The target is Fe2+ transport system protein A from Methanomicrobiales.

Target sequence: MQRMPLSFLTPGTEAVVTDVRAGHGMLNRLSAMGICPKSRITVVCADRGSLIVSVAGSRYALSKGMAMKIHVGISAPGGAA

Starting nanobody, numbered sequentially rather than by an antibody scheme: QVQLVESGGGLVQPGGSLRLSCVASGFIGLTFDDFRLGWFRQAPGKEREGLSLIGPASDPDTSYSDSVKGRFTISRDNAKNTVYLQMNSLKPEDTAVYYCVAITARSGLQYAYWGQGTQVTVSS

Folding the sequences together gives this model.
Amino acid sequence: MQRMPLSFLTPGTEAVVTDVRAGHGMLNRLSAMGICPKSRITVVCADRGSLIVSVAGSRYALSKGMAMKIHVGISAPGGAA
Amino acid sequence: QVQLVESGGGLVQPGGSLRLSCVASGFIGLTFDDFRLGWFRQAPGKEREGLSLIGPASDPDTSYSDSVKGRFTISRDNAKNTVYLQMNSLKPEDTAVYYCVAITARSGLQYAYWGQGTQVTVSS
């Protein structure tokens, strides 16, 4: 499983959140959106410095700064690193 | 097959600077311009850490981790199939193997191609 900041995902891809490295207030906001460890997150598109994501059927705009703090795991194609 | 080769690593004193380069080749049906490009590093005994990302040639927006923001600058030269990492104000904690990565997606699957890495050592 490759781990990377959410910002590194190309639009149209899905990943699983592994951890969120943010302060208390931002952690609460992200958790209210369903962005927490083990949740699935899909990058829908990028829009003027924001990343549009889908979590549990809802879409949200995340800033570049937020997206760098959300770490996700993805499977490599063919099972290699 | 896509290949990435890093260069520019070495030994540098604290406060110094280095510029890393990563040259991409081996494209079949893909172009360098379509890739998102980034840099990771891994220090001994630590997890690999994502540092910086630059978008495709059509939208080369940049992103940085807090650990390097303000000190490191990513850029790309699409004519040379090269991505750079300018590292300033280097600290001993920046000592690591630095990897470049090229990222694309197709049919909902993300593909990542990694270089072999270049060692950066910051020590007096």

Nothing here has been measured: all structures and all effects on binding are a model's predictions.

The first variant combines L53W in the binder's CDR2 with Q110L in CDR3, and predicted affinity falls. In the starting design, Leu53 rests against target Ser7 and Phe8, while Gln110 touches target Leu9 and Ile74 and hydrogen-bonds to the backbone of Thr10. The variant cannot be placed reliably on the target. Tryptophan may be too bulky, and a leucine side chain cannot hydrogen-bond, but the two effects are not separable here.

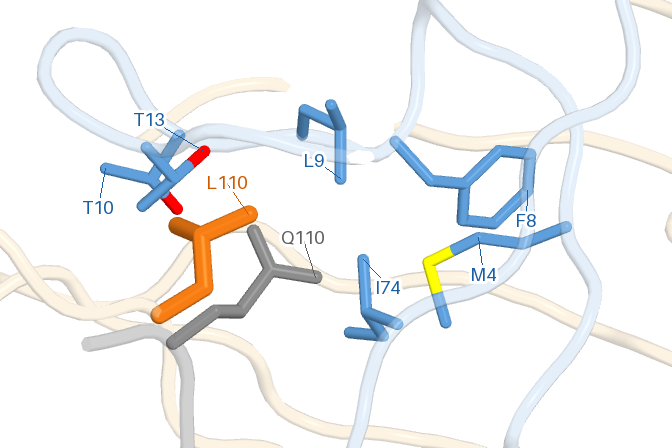
Q110L is laid onto the earlier pose near target Leu9, Thr10 and Ile74, with the old side chain gray, the new one orange and target residues blue. Dashes in these pictures mark polar contacts in a single prediction; the description keeps to bonds found in a majority of the models.

Pairing A105P with A112T in CDR3 leaves predicted affinity about the same. Binder Ala105 lies against target Thr10 and Ala112 grazes target Gln2, whereas neither replacement keeps a steady contact. At target Lys64, a backbone hydrogen bond from binder Thr62 gives way to packing by Ser63. Neither alanine contact seems essential, and the starting design stays.

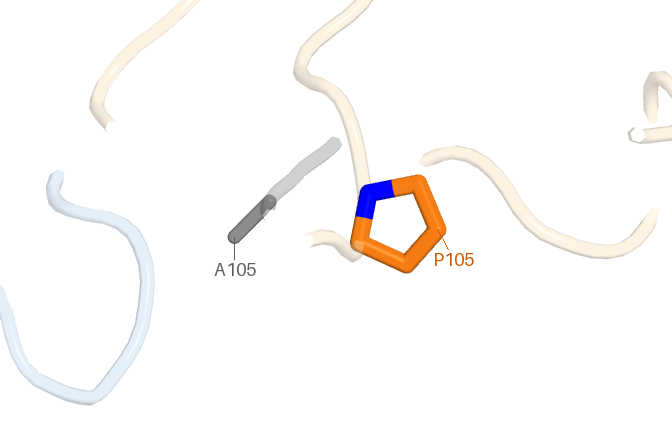
A105P is shown with the old binder laid onto the new pose.

A112V alone makes no appreciable difference to predicted affinity. The larger valine packs against target Gln2, which alanine only brushes, but the added contact brings no evident benefit and the substitution is not kept.

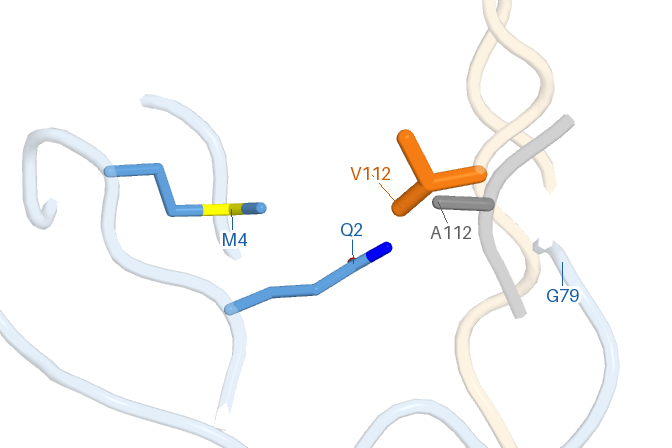
A112V is shown beside target Gln2, Met4 and Gly79.

With L109Q in CDR3, predicted affinity holds level. Leucine's faint contact with target Thr13 disappears, and binder Tyr111 picks up a contact with target Gly78. Position 109 appears to contribute little, so far as this exchange shows, and the starting design remains the best so far.

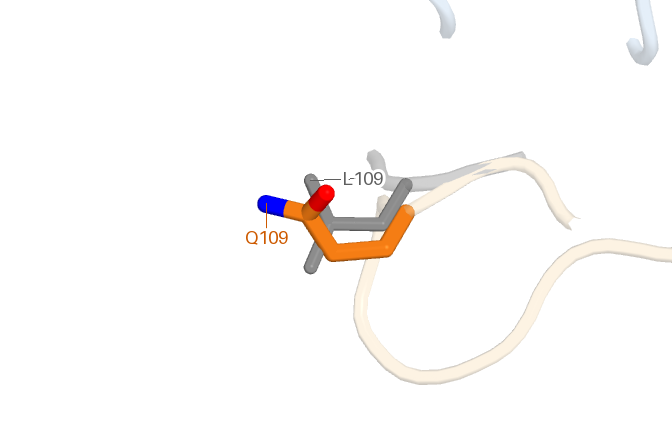
L109Q is shown with no target residue close enough to draw.

The next variant carries A57G in CDR2 with I103P and T104V in CDR3, and predicted affinity rises. Local contacts hardly change: position 57 stays off the target, Pro103 meets target Phe8 as isoleucine does, and Val104, like threonine, just reaches target Thr10. The new interactions lie elsewhere in CDR2. Binder Asp59 forms a salt bridge and a backbone hydrogen bond with target Arg48, and binder Asp61 hydrogen-bonds to the backbone of target Gly49. A flexible glycine may let the loop bring its acidic residues toward the arginine, although no single substitution can be credited. All three pass into the best design so far.

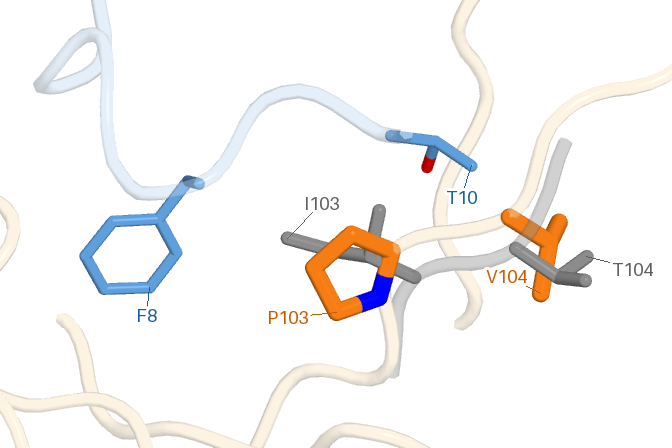
I103P and T104V are shown with target Phe8 and Thr10.

Making P103G, A105P and G108Y together in CDR3 brings a large predicted loss. Beforehand, Pro103 sits against target Phe8, Ala105 against target Thr10, and Gly108 just within reach of target Thr13; afterward, no dependable binding arrangement emerges. Each substitution adds or removes a glycine or proline, so the loop may change shape, and Gly103 has no side chain to offer Phe8. The variant is dropped.

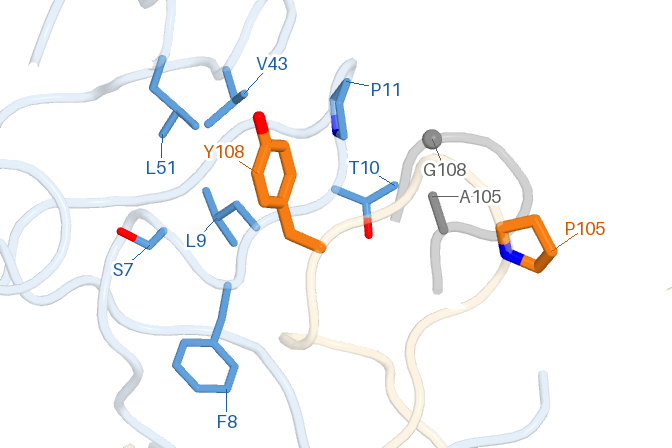
G108Y and A105P are laid onto the earlier pose near target Phe8, Leu9, Thr10 and Pro11.

Predicted affinity is essentially unchanged by the CDR3 trio Q110H, Y111K and A112L. His110 preserves glutamine's hydrogen bonds to target Thr10 and its packing with Leu9, Thr13 and Ile74, though not the hydrogen bond to Thr13. Lys111 gives up tyrosine's contact with target Gly79, while Leu112 reaches target Met4. Histidine has both a donor and an acceptor, which probably lets it stand in for glutamine. None of the three is retained.

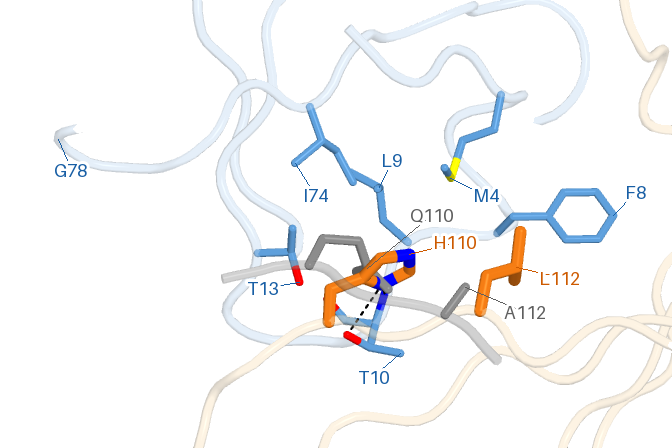
Q110H and A112L are shown among target Met4, Leu9, Thr10, Thr13 and Ile74.

When Q110L is made on its own, predicted affinity falls sharply. Leucine still lies against target Leu9, Thr13 and Ile74, and its backbone hydrogen-bonds to that of target Ser75, but the hydrogen bonds to Thr10 and Thr13 are gone. Set beside the histidine variant, this suggests that filling the site is insufficient: polar target groups covered by the binder need polar partners. Gln110 stays.

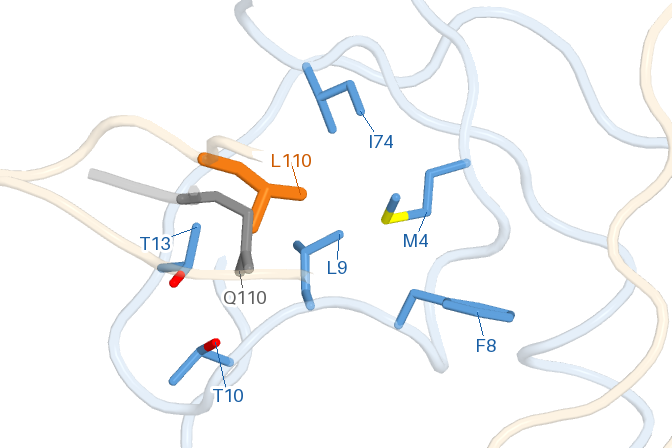
Q110L is shown with target Leu9, Thr10, Thr13 and Ile74.

R106V in CDR3 yields neither a predicted gain nor a loss. Neither arginine nor valine makes lasting contact with the target, which may be why removing a charge matters so little. The best design so far keeps Arg106.

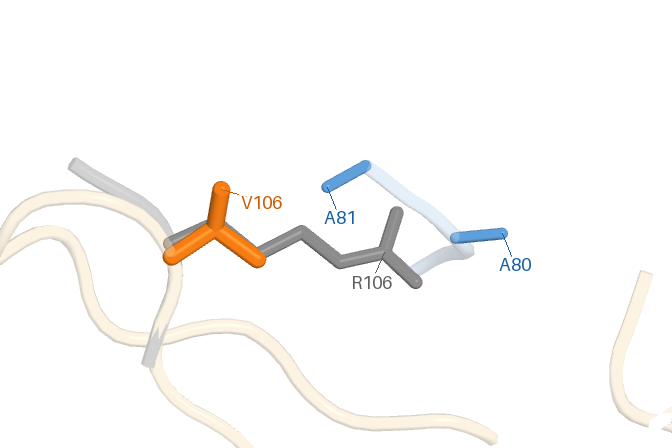
R106V is shown with target Ala80 and Ala81.

Combining S107R and A112T in CDR3 gives a predicted gain. Position 107 has no stable target contact before or after, and the light touch at 112 shifts from target Pro77 and Gly78 to Gln2 and Met4. Elsewhere, binder Gln110 takes over from Arg36 in hydrogen-bonding to the backbone of target Phe8, while losing its packing against Thr13, and binder Ser63 meets target Lys64. These exchanges do not clearly explain the result. Both substitutions are carried forward.

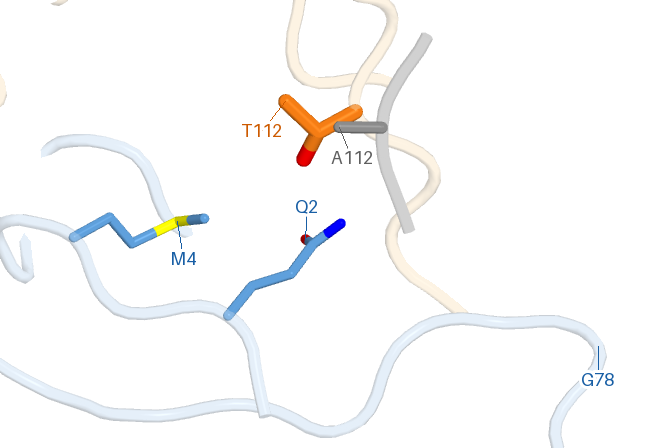
A112T is shown near target Gln2, Met4 and Gly78.

With Q110I, predicted affinity falls steeply. In the best design so far, Gln110 hydrogen-bonds to target Phe8, Thr10 and Thr13 while nestling against Leu9 and Ile74. The isoleucine variant has no trustworthy modelled position on the target and is discarded. As with leucine, the likely cause is a hydrocarbon side chain at a site that calls for hydrogen bonds.

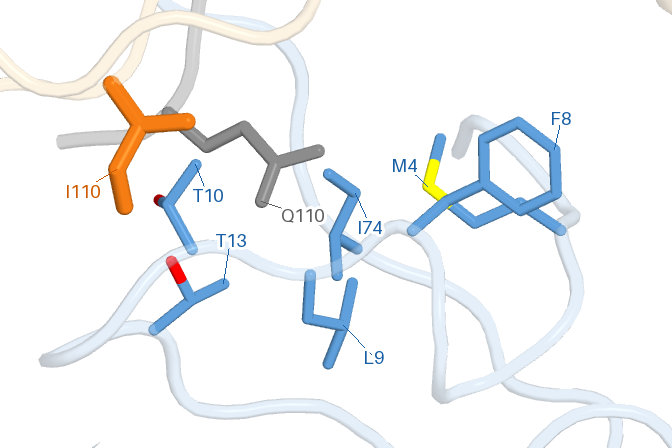
Q110I is laid onto the earlier pose beside target Phe8, Leu9, Thr10, Thr13 and Ile74.

T112V exchanges a hydroxyl for a methyl group, and predicted affinity rises. Valine, like threonine, only skims target Gln2 and Met4. Binder Arg36 recovers the hydrogen bond to the target's Phe8 backbone from Gln110 and adds one to Thr10, while binder Leu53 loses touch with target Ser7 and Ser63 with target Lys64. A nonpolar group may suit the neighborhood of Met4, but A112V is neutral in the starting design, so any advantage seems to depend on the surrounding sequence or the residue replaced. Val112 joins the best design so far.

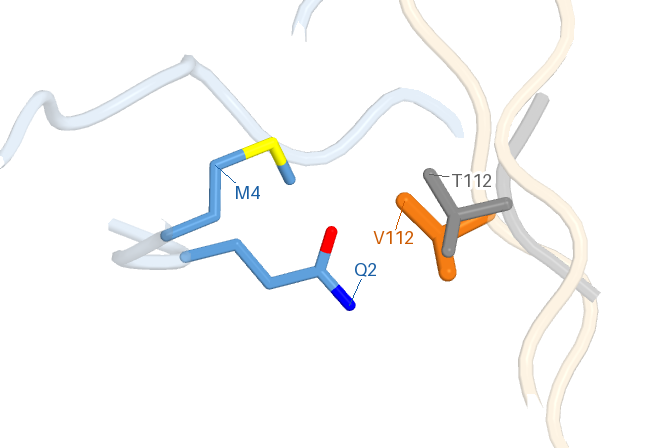
T112V is shown beside target Gln2 and Met4.

A variant with L53M and T62E in CDR2 and A105Q in CDR3 shows a large predicted loss. Met53 keeps leucine's contact with target Phe8, and position 62 remains uninvolved. Gln105 trades alanine's packing against target Thr10 for a hydrogen bond to the backbone of Pro11, and binder Arg36 loses its hydrogen bonds to target Phe8 and Thr10. The longer residue at 105 may disturb this patch, but the other substitutions could contribute too. All are set aside.

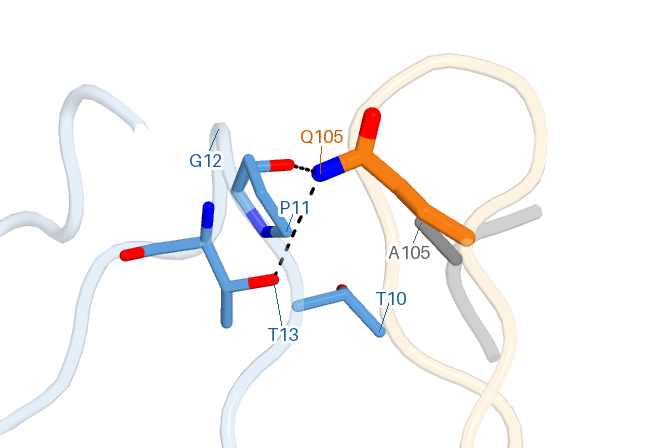
A105Q is shown with target Thr10, Pro11, Gly12 and Thr13.

L53F by itself makes predicted affinity fall. Phenylalanine touches target Ser7 as well as Phe8, yet binder Arg36 loses its hydrogen bonds to target Phe8 and Thr10, and binder Gln110 no longer packs against Thr10. An aromatic ring may crowd the site and displace its neighbors, a reading that also fits the earlier tryptophan variant. Leu53 is retained.

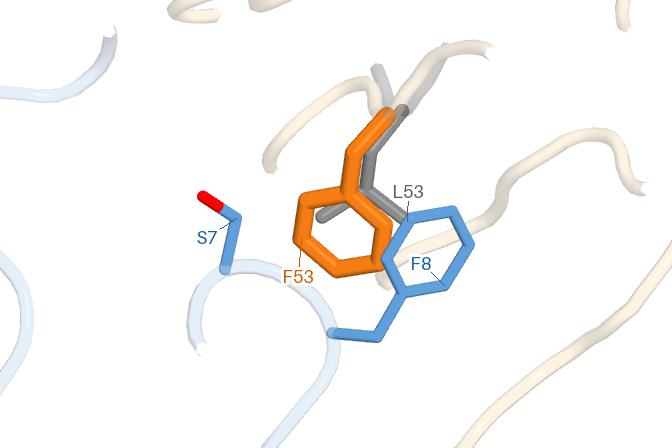
L53F is shown against target Ser7 and Phe8.

After P103L, predicted affinity stays about where it is. Leucine maintains proline's contact with target Phe8 and extends to Met4. Binder Arg36 exchanges its hydrogen bonds to target Phe8 and Thr10 for packing against Thr10, and the salt bridge from binder Glu47 moves from target Arg3 to Arg21. Proline is kept, but its ring appears dispensable, and losing these Arg36 bonds does not always carry a net cost.

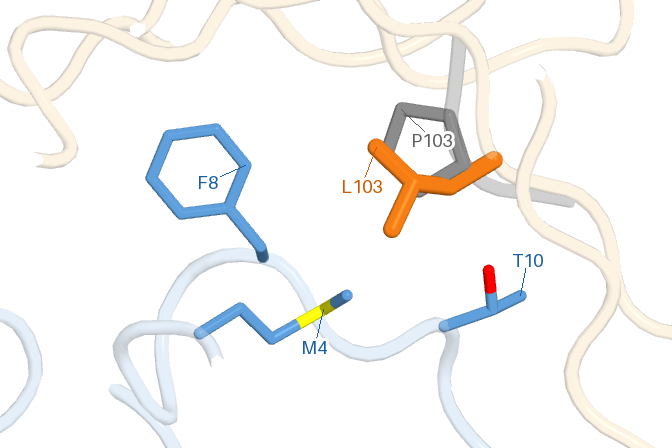
P103L is shown with target Met4, Phe8 and Thr10.

V104T restores the starting residue, with no real change in predicted affinity. Threonine makes a backbone hydrogen bond to target Thr10, which valine barely reaches. This suggests that T104V is not the main source of the earlier predicted gain, although Val104 remains in place.

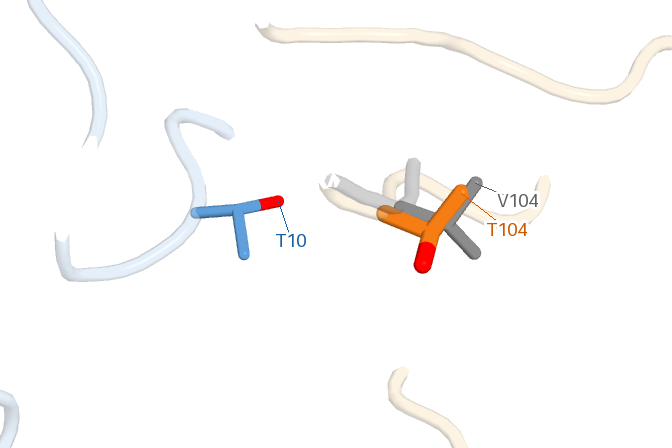
V104T is shown next to target Thr10.

Y111F removes a hydroxyl from CDR3, and predicted affinity is steady. Tyrosine leans on target Pro77, whereas phenylalanine has no persistent partner. This contact near the target's C-terminus seems to be worth little, in keeping with the earlier lysine variant. Tyr111 stays.

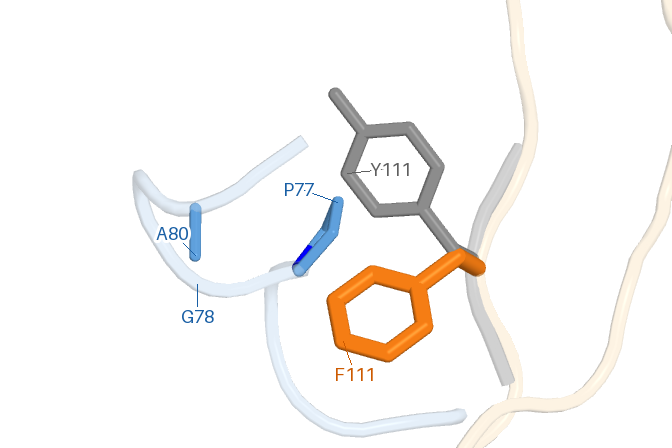
Y111F is shown near target Pro77, Gly78 and Ala80.

P103A produces a large predicted loss. Proline packs against target Phe8, but with alanine the model finds no convincing complex. Isoleucine, proline and leucine all serve at this position, while the alanine and glycine variants fare badly, so the target's aromatic ring probably needs enough nonpolar bulk to cover it. The best design so far keeps Pro103.

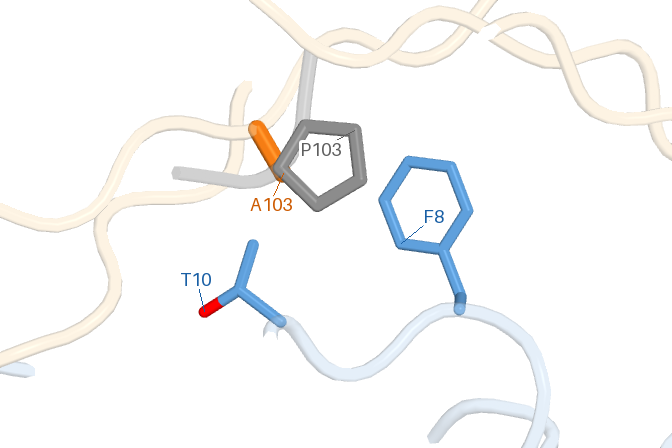
P103A is shown with target Phe8 and Thr10.

With A105K, predicted affinity falls. Like glutamine, lysine gives up alanine's packing against target Thr10 and hydrogen-bonds to the backbone of Pro11, and binder Arg36 again loses its bonds to target Phe8 and Thr10. The neutral variant containing A105P also lacks the Thr10 packing, so the trouble more plausibly lies in accommodating a long side chain than in losing that contact. Ala105 is retained.

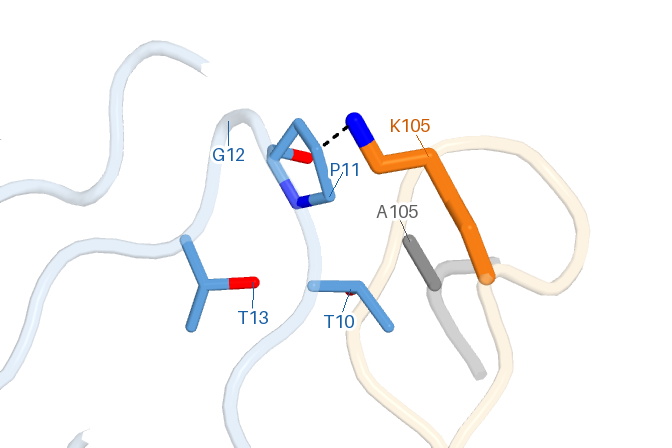
A105K is shown alongside target Thr10, Pro11, Gly12 and Thr13.

The best design overall carries A57G, I103P, T104V, S107R and A112V. It shows a large predicted gain over the start, and its interface is modelled with moderate confidence.

Final sequence: QVQLVESGGGLVQPGGSLRLSCVASGFIGLTFDDFRLGWFRQAPGKEREGLSLIGPGSDPDTSYSDSVKGRFTISRDNAKNTVYLQMNSLKPEDTAVYYCVAPVARRGLQYVYWGQGTQVTVSS

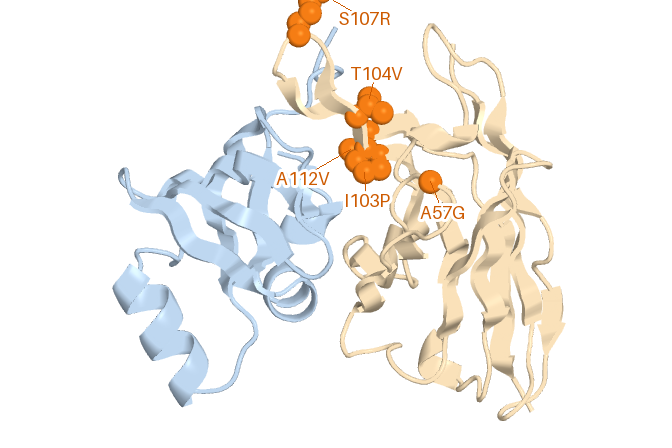
The final complex is shown with the target pale blue, the binder pale orange and the side chains that differ from the start as orange spheres.

The predictions favor a binder that surrounds target Phe8 with nonpolar side chains and satisfies the polar groups beside it. Binder Phe40, Leu53, Val101 and Pro103 provide the nonpolar surface. Position 103 needs a substantial aliphatic residue such as proline or leucine, and position 53 does better with leucine than with an aromatic ring. Position 110 needs a side chain that can hydrogen-bond to target Thr10, either glutamine or apparently histidine. Binder Arg36 adds hydrogen bonds to target Ser7, Phe8 and Thr10, and a small alanine suits position 105.

Around this core, the favored design pairs binder Glu47, Asp59 and Asp66 with target Arg3, Arg48 and Lys69, respectively, although no variant tests those acidic residues directly. Valine is preferred to threonine at binder position 112, while positions 104, 106, 109 and 111 tolerate the substitutions tried. The predictions argue against aliphatic residues at 110, very small ones at 103, aromatic ones at 53 and long ones at 105, even where the replacement makes a new contact of its own.